The surface this binder covers is a small sheet of strands and its adjoining loops, where leucines, isoleucines and a phenylalanine lie among polar and charged side chains. It belongs to N-(5'-phosphoribosyl)anthranilate isomerase from Rhodobacterales, possibly just one domain of the enzyme. All structures and outcomes here are computed predictions, with nothing measured at the bench.

The target: MAQTFDCPAVRNGGLFRTSLKDVETAVGMARFKAELRRRKYRALENNGHIIVFCNTLPVEILSSGPGKGSPPASGD

The starting minibinder, 82 residues long: SPYPYTHVFEPDENGELRVVSERAPANPDERLRYEIEFETAKGDLYRQRIEASYRAVFESARQLIAAGLLRVTARARPLGAQ

Here is the predicted structure of the unmutated complex.
């Protein structure tokens, strides 16, 4: 696990890009998710790619699912 | 506009980052208050608010586009602005 997150992007608080395949080959998804939780990193998956935000900042979800409420309109 | 700096990034035909339009800061290392929005292939929208330089935001956008996102938009203002 430390090998996965031992790179300049992680040390600098940037983005780390990998894939589902690479995660499964290296450590398995369960251990990968546990490390993200331990570090309090957010992550997203898109078409088999994984982006890890190597910081503790929130990533807000703006899209609304079917039938979900929307925030009030803003003129700004 | 409270956002003097703006950027729109999208993939080109090879999936590499292309700058569609931008008003970039003269000093790429100046730390700014950024809002970054990004759109996944399925049309989901996300936002991150971060204090970062243009250089750091550009590299982040490069990684997002390489992961197949359809668009990354960013806008920034100086740290002391409202």
């Amino acid at each position: 696990m430390a090998q996965t997150f031992d790179c300049p992007a992680v040390r600098n608080g940037g983005l780390f890009r990998t894939s589902l395949k690479d995660v499964e080959t290296a450590v398995g998804m369960a251990r990968f998710k546990a490390e993200l939780r331990r570090r309090k990193y957010r992550a997203l998956e898109n078409n088999g790619h994984i982006i890890v935000f190597c910081n503790t900042l929130p990533v807000e979800i703006l899209s609304s699912g079917p039938g979900k409420g929307s925030p009030p309109a803003s003129g700004d | 506009s409270p956002y003097p700096y703006t950027h729109v990034f999208e993939p080109d035909e090879n999936g590499e980052l292309r700058v569609v339009s931008e008003r970039a800061p003269a000093n790429p290392d100046e730390r700014l208050r950024y809002e970054i929005e990004f759109e996944t292939a399925k049309g989901d929208l996300y936002r991150q608010r971060i204090e970062a330089s243009y250089r750091a935001v550009f590299e982040s956008a490069r990684q997002l586009i390489a992961a197949g996102l359809l668009r990354v938009t960013a806008r920034a203002r100086p740290l002391g602005a409202q």

Every edit is in the binder, and each mutant is compared with the baseline, the best design so far.

Q: Is binding gained or reduced with R47H + Q63F?

A: Sharply reduced, the prediction says. In the baseline, Arg47 on the binder's fourth strand pairs backbones with target Glu60, forms a salt bridge to it and rests against target Leu62. Gln63, on the binder's helix, touches target Leu15 and hydrogen-bonds to target Arg17. Histidine is short and mostly uncharged, and phenylalanine lacks polar groups, so either could be responsible. The mutant has no reliable pose to inspect.

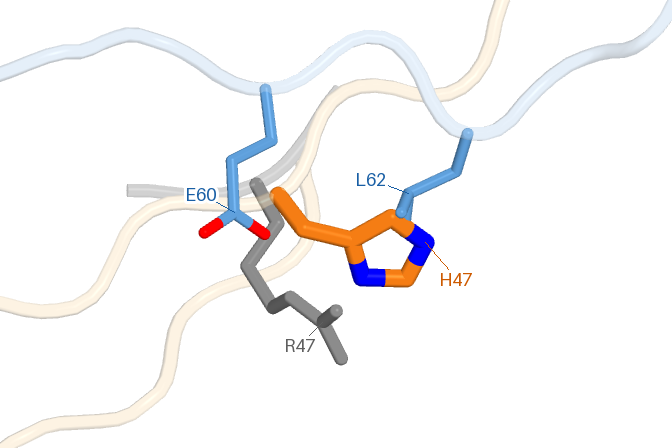
R47H laid onto the baseline pose, with the old side chain gray, the new one orange and target Glu60 and Leu62 blue. Only one of the repeated predictions is pictured each time, with dashes for its possible hydrogen bonds; the text goes by what most predictions agree on, which may be fewer bonds.

Q: What does L45R + Y46I do to the interaction?

A: It is predicted to tighten it, and this mutant becomes the baseline. Like the leucine before it, Arg45 pairs backbones with target Leu62 and Ser63 and lies against Leu62, which its long hydrocarbon stem suits. Tyr46 covered target Leu44, Val59 and Ile61, while Ile46 keeps only Ile61. Binder Gln48 gains a hydrogen bond to target Asn55, and binder Gly68 loses its bond to target Asn46. Isoleucine's liking for strands may help, but neither edit can be credited alone.

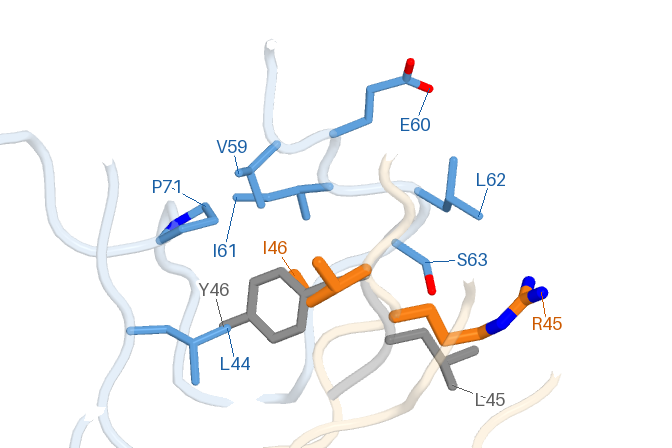
L45R + Y46I beside target Leu44, Val59, Ile61, Leu62 and Ser63.

Q: Should I50Y + A67L be avoided?

A: Yes, predicted binding drops steeply, and no dependable pose emerges. Binder Ile50 leans on target Leu57. Ala67, on the helix, nestles among target Arg17, His49 and Ile51 while its backbone bonds to target Asn46. Both replacements are bulkier, so crowding is plausible.

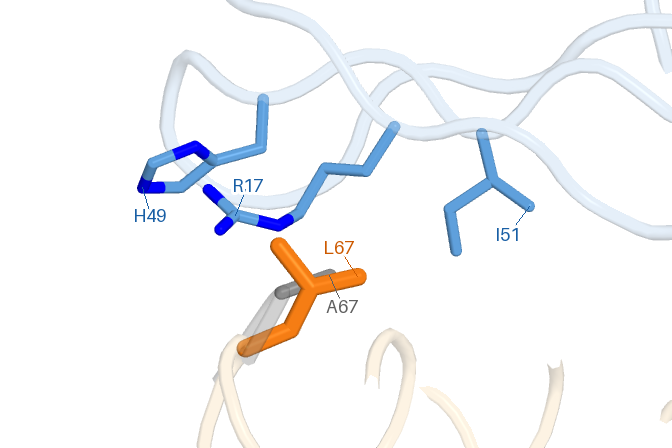
A67L beside target Arg17, His49 and Ile51.

Q: What would you expect from H7T + Q63N?

A: Expect stronger binding, probably; this is our new baseline. Position 7, on the first strand, makes no lasting target contact either way. The shorter Asn63 trades glutamine's hydrogen bond to target Arg17 for close contact with Arg17 and Leu15. Binder Gly68 regains its bond to target Asn46, and binder Gln48 and Leu69 reach target Leu57 and Leu44, respectively, though Ile46 slips off target Ile61. The helix may seat better, but an indirect contribution from Thr7 remains possible.

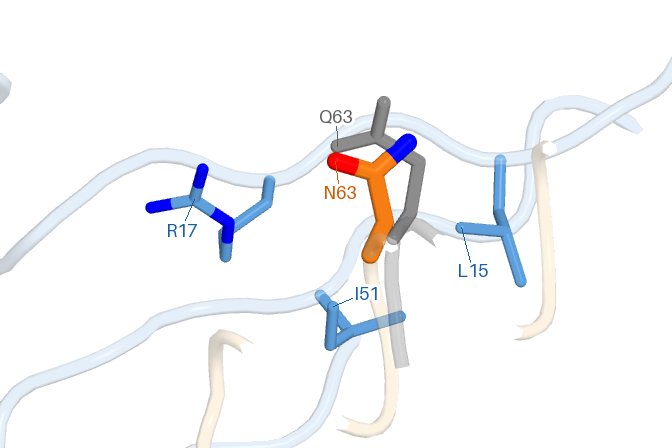
Q63N beside target Leu15, Arg17 and Ile51.

Q: Suppose we introduce F9Y + E35S. What happens to binding?

A: Predicted binding decreases. These positions, on the first and third strands, have no steady hold on the target before or after. Binder Gln48 loses its contact and hydrogen bond with target Leu57, but the contacts do not explain how the edits cause that.

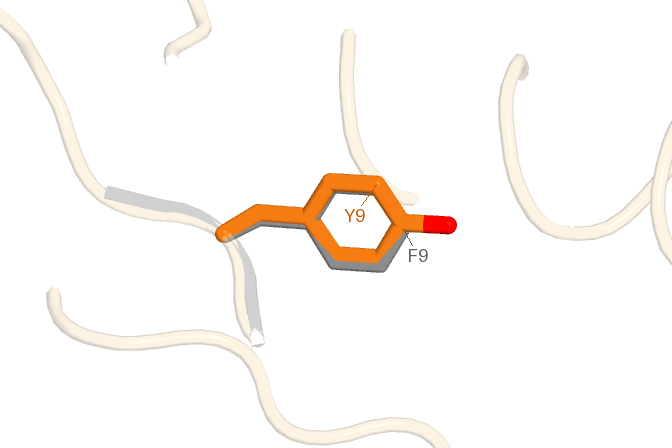
F9Y, with no target residue near enough to draw.

Q: Is binding gained or reduced with I46Y + L69F?

A: Neither; it is predicted to be about unchanged, so the baseline stays. Ile46 only grazes the target, and tyrosine restores contact with target Leu44, Val59 and Ile61. In the loop after the helix, however, Phe69 merely brushes target Leu44 and Asn46, which Leu69 sat against. Binder Ala41 also loses its backbone bond to target Asn46. The gains and losses may cancel.

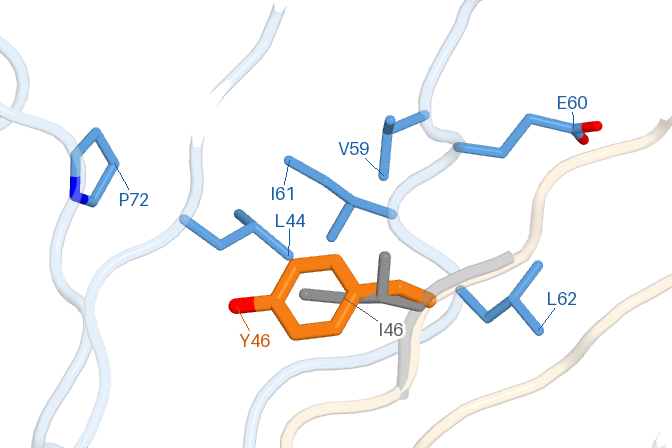
I46Y beside target Leu44, Val59 and Ile61.

Q: What does D44E + L69F do to the interaction?

A: It loosens it, by prediction. On the fourth strand, the longer Glu44 meets target Ser64, which aspartate only skimmed. Phe69 now touches target Ile51 as well as Leu44 and Asn46. Yet binder Ala41 and Gly68 lose their backbone bonds to target Asn46, and the added contact apparently cannot compensate.

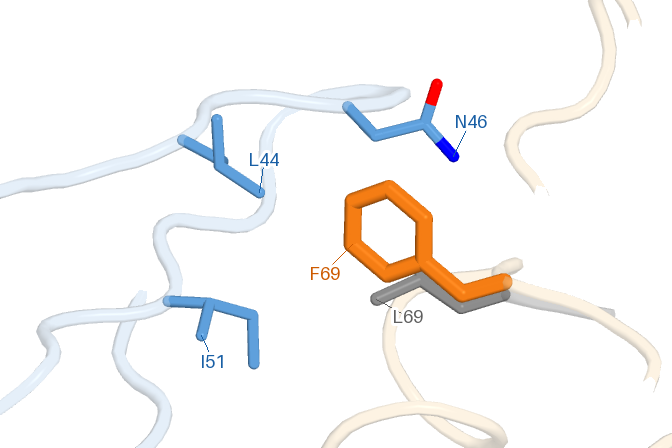
L69F beside target Leu44, Asn46 and Ile51.

Q: Should S60A + L69F be avoided?

A: Yes, computed binding falls. Ala60, on the helix, touches target Leu15 as serine did, and Phe69 again adds target Ile51. Binder Gln48 and Ile50 let go of target Leu57. The bond from Ala41 to target Asn46 disappears, as in every mutant carrying Phe69, suggesting that the ring disturbs this corner.

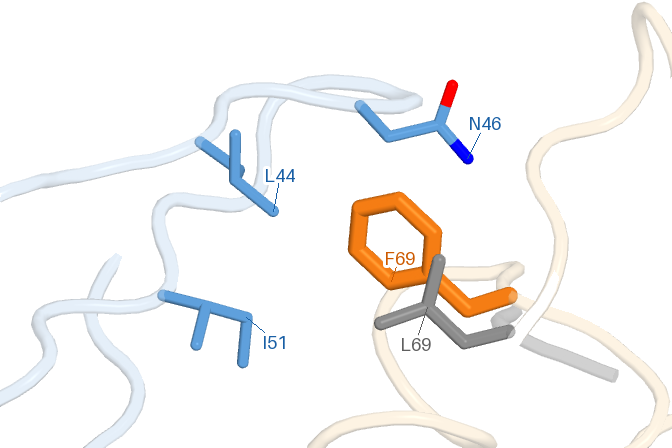
L69F with target Leu44, Asn46 and Ile51 around it.

Q: What would you expect from I46N + R47Y?

A: Expect much weaker binding, with no trustworthy pose. Asparagine puts a polar group that is poorly suited to strands near target Leu44 and Val59. Tyrosine cannot replace Arg47's salt bridge to target Glu60. As with His47, losing that charge is a reasonable suspect, though it is not isolated.

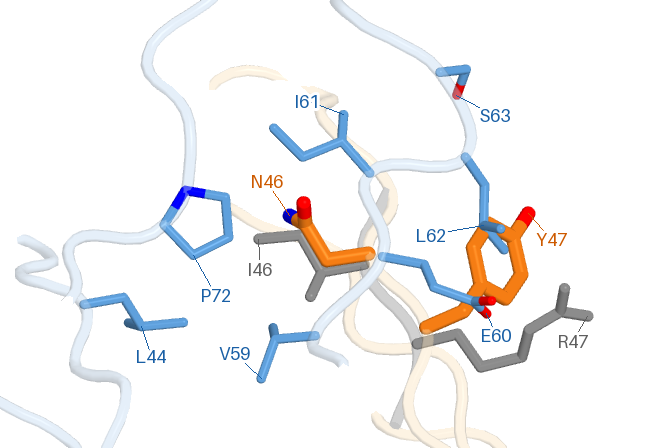
I46N + R47Y laid onto the baseline pose, near target Leu44, Val59, Glu60 and Leu62.

Q: If we introduce E37A + K42R, what happens to binding?

A: Predicted binding stays put, and so does the baseline. Shortening Glu37, on the third strand, removes its contact with target Leu62. In the following loop, Lys42 hardly reached target Gly65, whereas Arg42 meets target Gly69 and keeps the positive charge. Either these changes matter little or they offset each other.

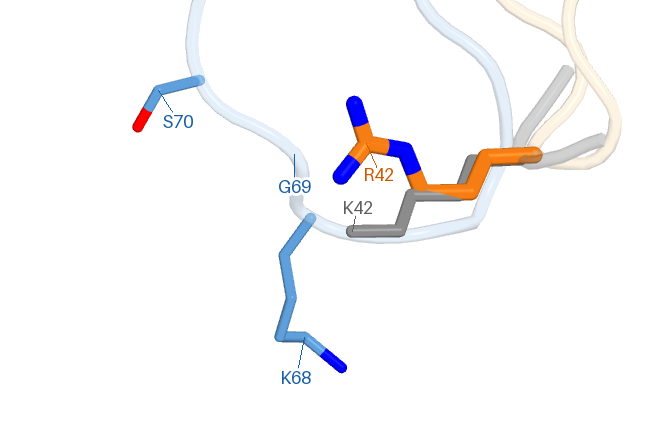
K42R beside target Lys68, Gly69 and Ser70.

Q: Is binding gained or reduced with F38W + S60T?

A: Greatly reduced, in the prediction. Trp38, on the third strand, touches target Leu44 and Phe53 just as phenylalanine did, and Thr60 still meets target Leu15. Binder Leu64, however, loses target Ile51. The larger ring or the branched threonine may displace the helix, although this modest contact change hardly explains so large a fall.

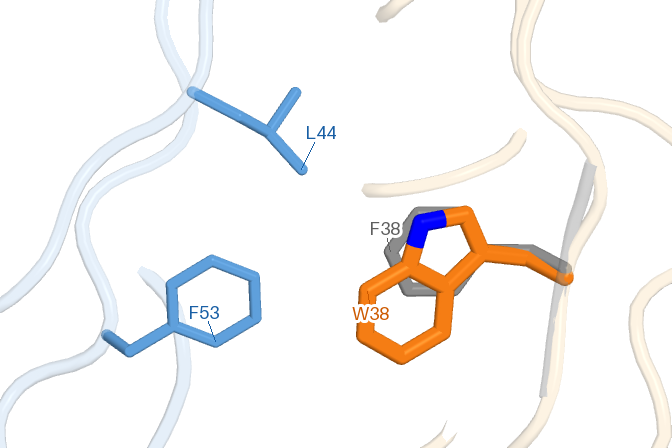
F38W beside target Leu44 and Phe53.

Q: What does K42S + N63E do to the interaction?

A: It is predicted to loosen it considerably. Ser42, like lysine, only skims the target. Glu63 forms a salt bridge with target Arg17 but gives up Leu15. Despite some new contacts elsewhere, binder Ala41 loses target Asn46, and binder Gln48 and Ile50 lose target Leu57. An exposed salt bridge competes with water and may not repay such losses.

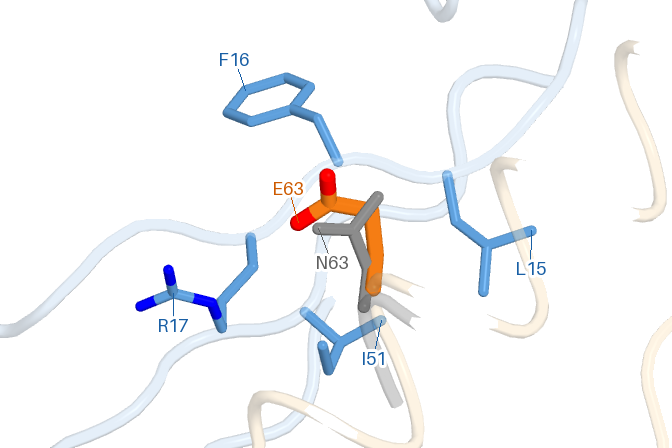
N63E beside target Leu15, Phe16, Arg17 and Ile51.

Q: Should R47K + L64I be avoided?

A: Yes, modelled binding drops heavily. Lys47 preserves the backbone pairing and salt bridge with target Glu60. On the helix, Leu64 spanned target Leu15 and Ile51, but Ile64 reaches only Leu15, and binder Glu37 loses target Leu62. Keeping charge and hydrophobicity seems insufficient: leucine's shape, arginine's broad tip or both may matter.

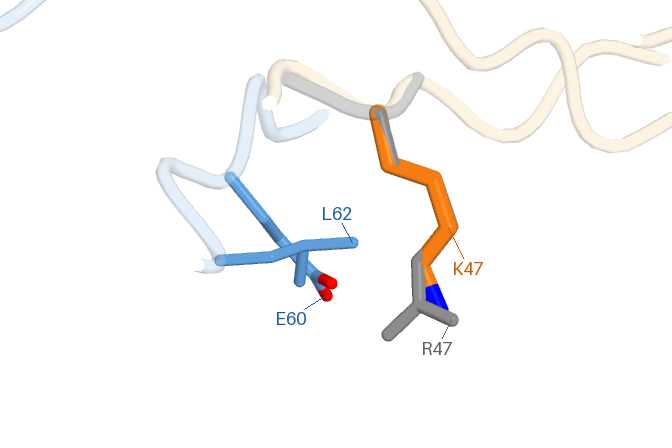
R47K beside target Glu60 and Leu62.

Q: What would you expect from I46Y + S60A?

A: Expect far weaker binding. Tyr46 again covers target Leu44, Val59 and Ile61, Ala60 keeps target Leu15, and binder Gln48 loses target Val59. These contacts do not account for the size of the drop. Tyr46 was tolerated alongside Phe69, whereas every mutant replacing Ser60 fares worse, hinting that serine's small size and hydroxyl matter together.

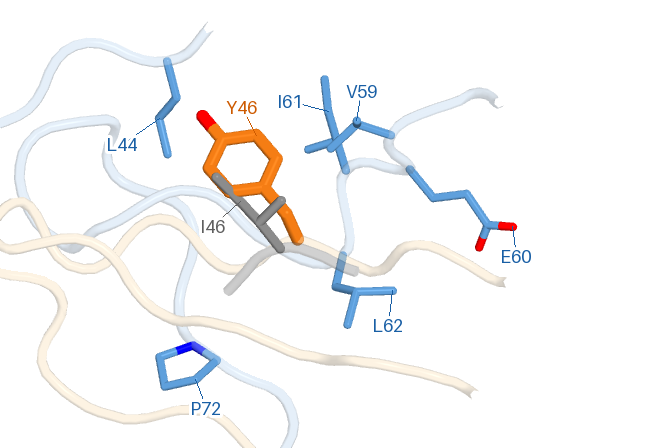
I46Y near target Leu44, Val59, Glu60 and Ile61.

Q: Suppose we introduce K42L + A67S. What happens to binding?

A: Predicted binding decreases sharply. Leu42 gives up lysine's charge and meets target Lys68. Ser67 retains alanine's contacts, but neighboring Gly68 loses its bond to target Asn46, and binder Asn63 loses target Leu15. A hydroxyl may sit poorly beside target Ile51, or the binder's loop may prefer a basic residue at 42.

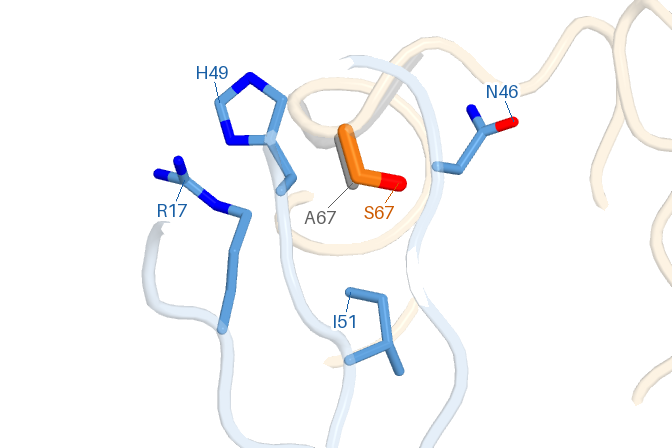
A67S among target Arg17, Asn46, His49 and Ile51.

Q: Is binding gained or reduced with F38L + N63S?

A: Reduced by a wide margin, as computed. Leu38 keeps target Phe53 but exchanges Leu44 for Leu15. Ser63 makes a backbone hydrogen bond with target Arg17 in place of asparagine's snug fit against Leu15 and Arg17. Binder Ala66, Ala67 and Gly68 lose contacts with target Arg17, Ile51 and Asn46, respectively, so the smaller side chains may let the helix shift.

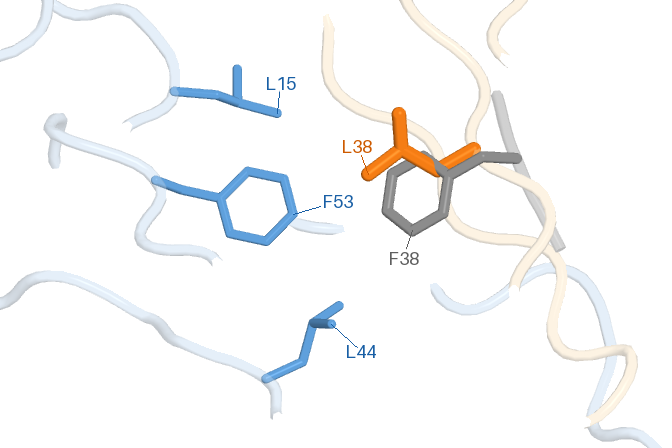
F38L beside target Leu15, Leu44 and Phe53.

Q: What does R45H + R49E do to the interaction?

A: It is predicted to loosen it greatly. His45 maintains arginine's pairing with target Leu62 and Ser63. Further along the strand, Glu49 loses the salt bridge that Arg49 made to target Glu60 and only brushes target Leu57. Charge reversal near Glu60 is the likelier cause, though His45 may contribute.

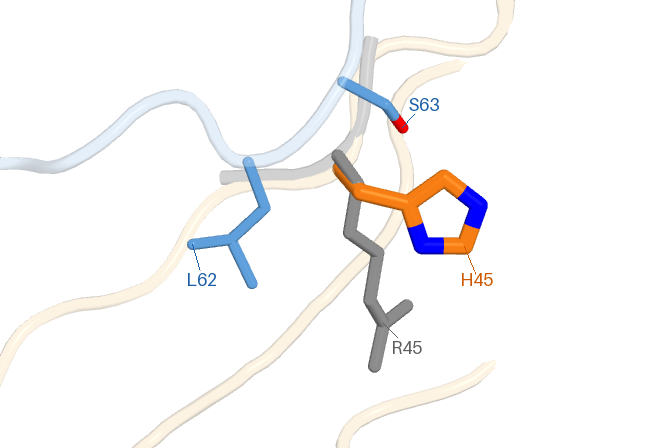
R45H beside target Leu62 and Ser63.

The best design overall carries L45R + Y46I and H7T + Q63N, and is predicted to bind far better than the start, with a confidently modelled interface.

Its sequence: SPYPYTTVFEPDENGELRVVSERAPANPDERLRYEIEFETAKGDRIRQRIEASYRAVFESARNLIAAGLLRVTARARPLGAQ

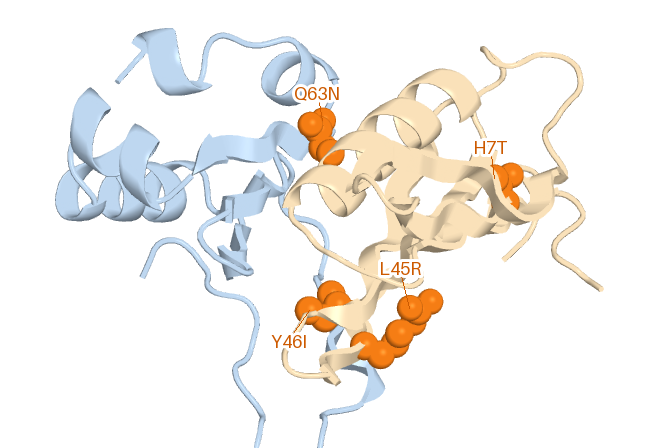
The final complex, with the target pale blue, the binder pale orange and side chains that differ from the start as orange spheres.

What does this target want? Because the edits came in pairs, single-position preferences remain inferences. The predictions favor a binder strand that pairs backbones with target Glu60, Leu62, Ser63 and Gly65, with arginines at 47 and 49 facing Glu60. That strand also carries Arg45 against target Leu62, Gln48 bonding to target Asn55 and Leu57, and Ile50 against Leu57. Position 46 accepts isoleucine or tyrosine, depending on its company.

Over the target's hydrophobic patch, they favor Phe38 against Leu44 and Phe53, and a close-fitting helix: small, polar Ser60 at Leu15, a short amide at 63 by Leu15 and Arg17, Leu64 spanning Leu15 and Ile51, and Ala67 beside His49. Leucine at 69 goes with intact backbone bonds from binder Ala41, Ala67 and Gly68 to target Asn46.

They argue against removing positive charge near target Glu60, adding bulk at the helix face, resizing Phe38, or accepting a new contact at the cost of those with target Asn46 and Leu57.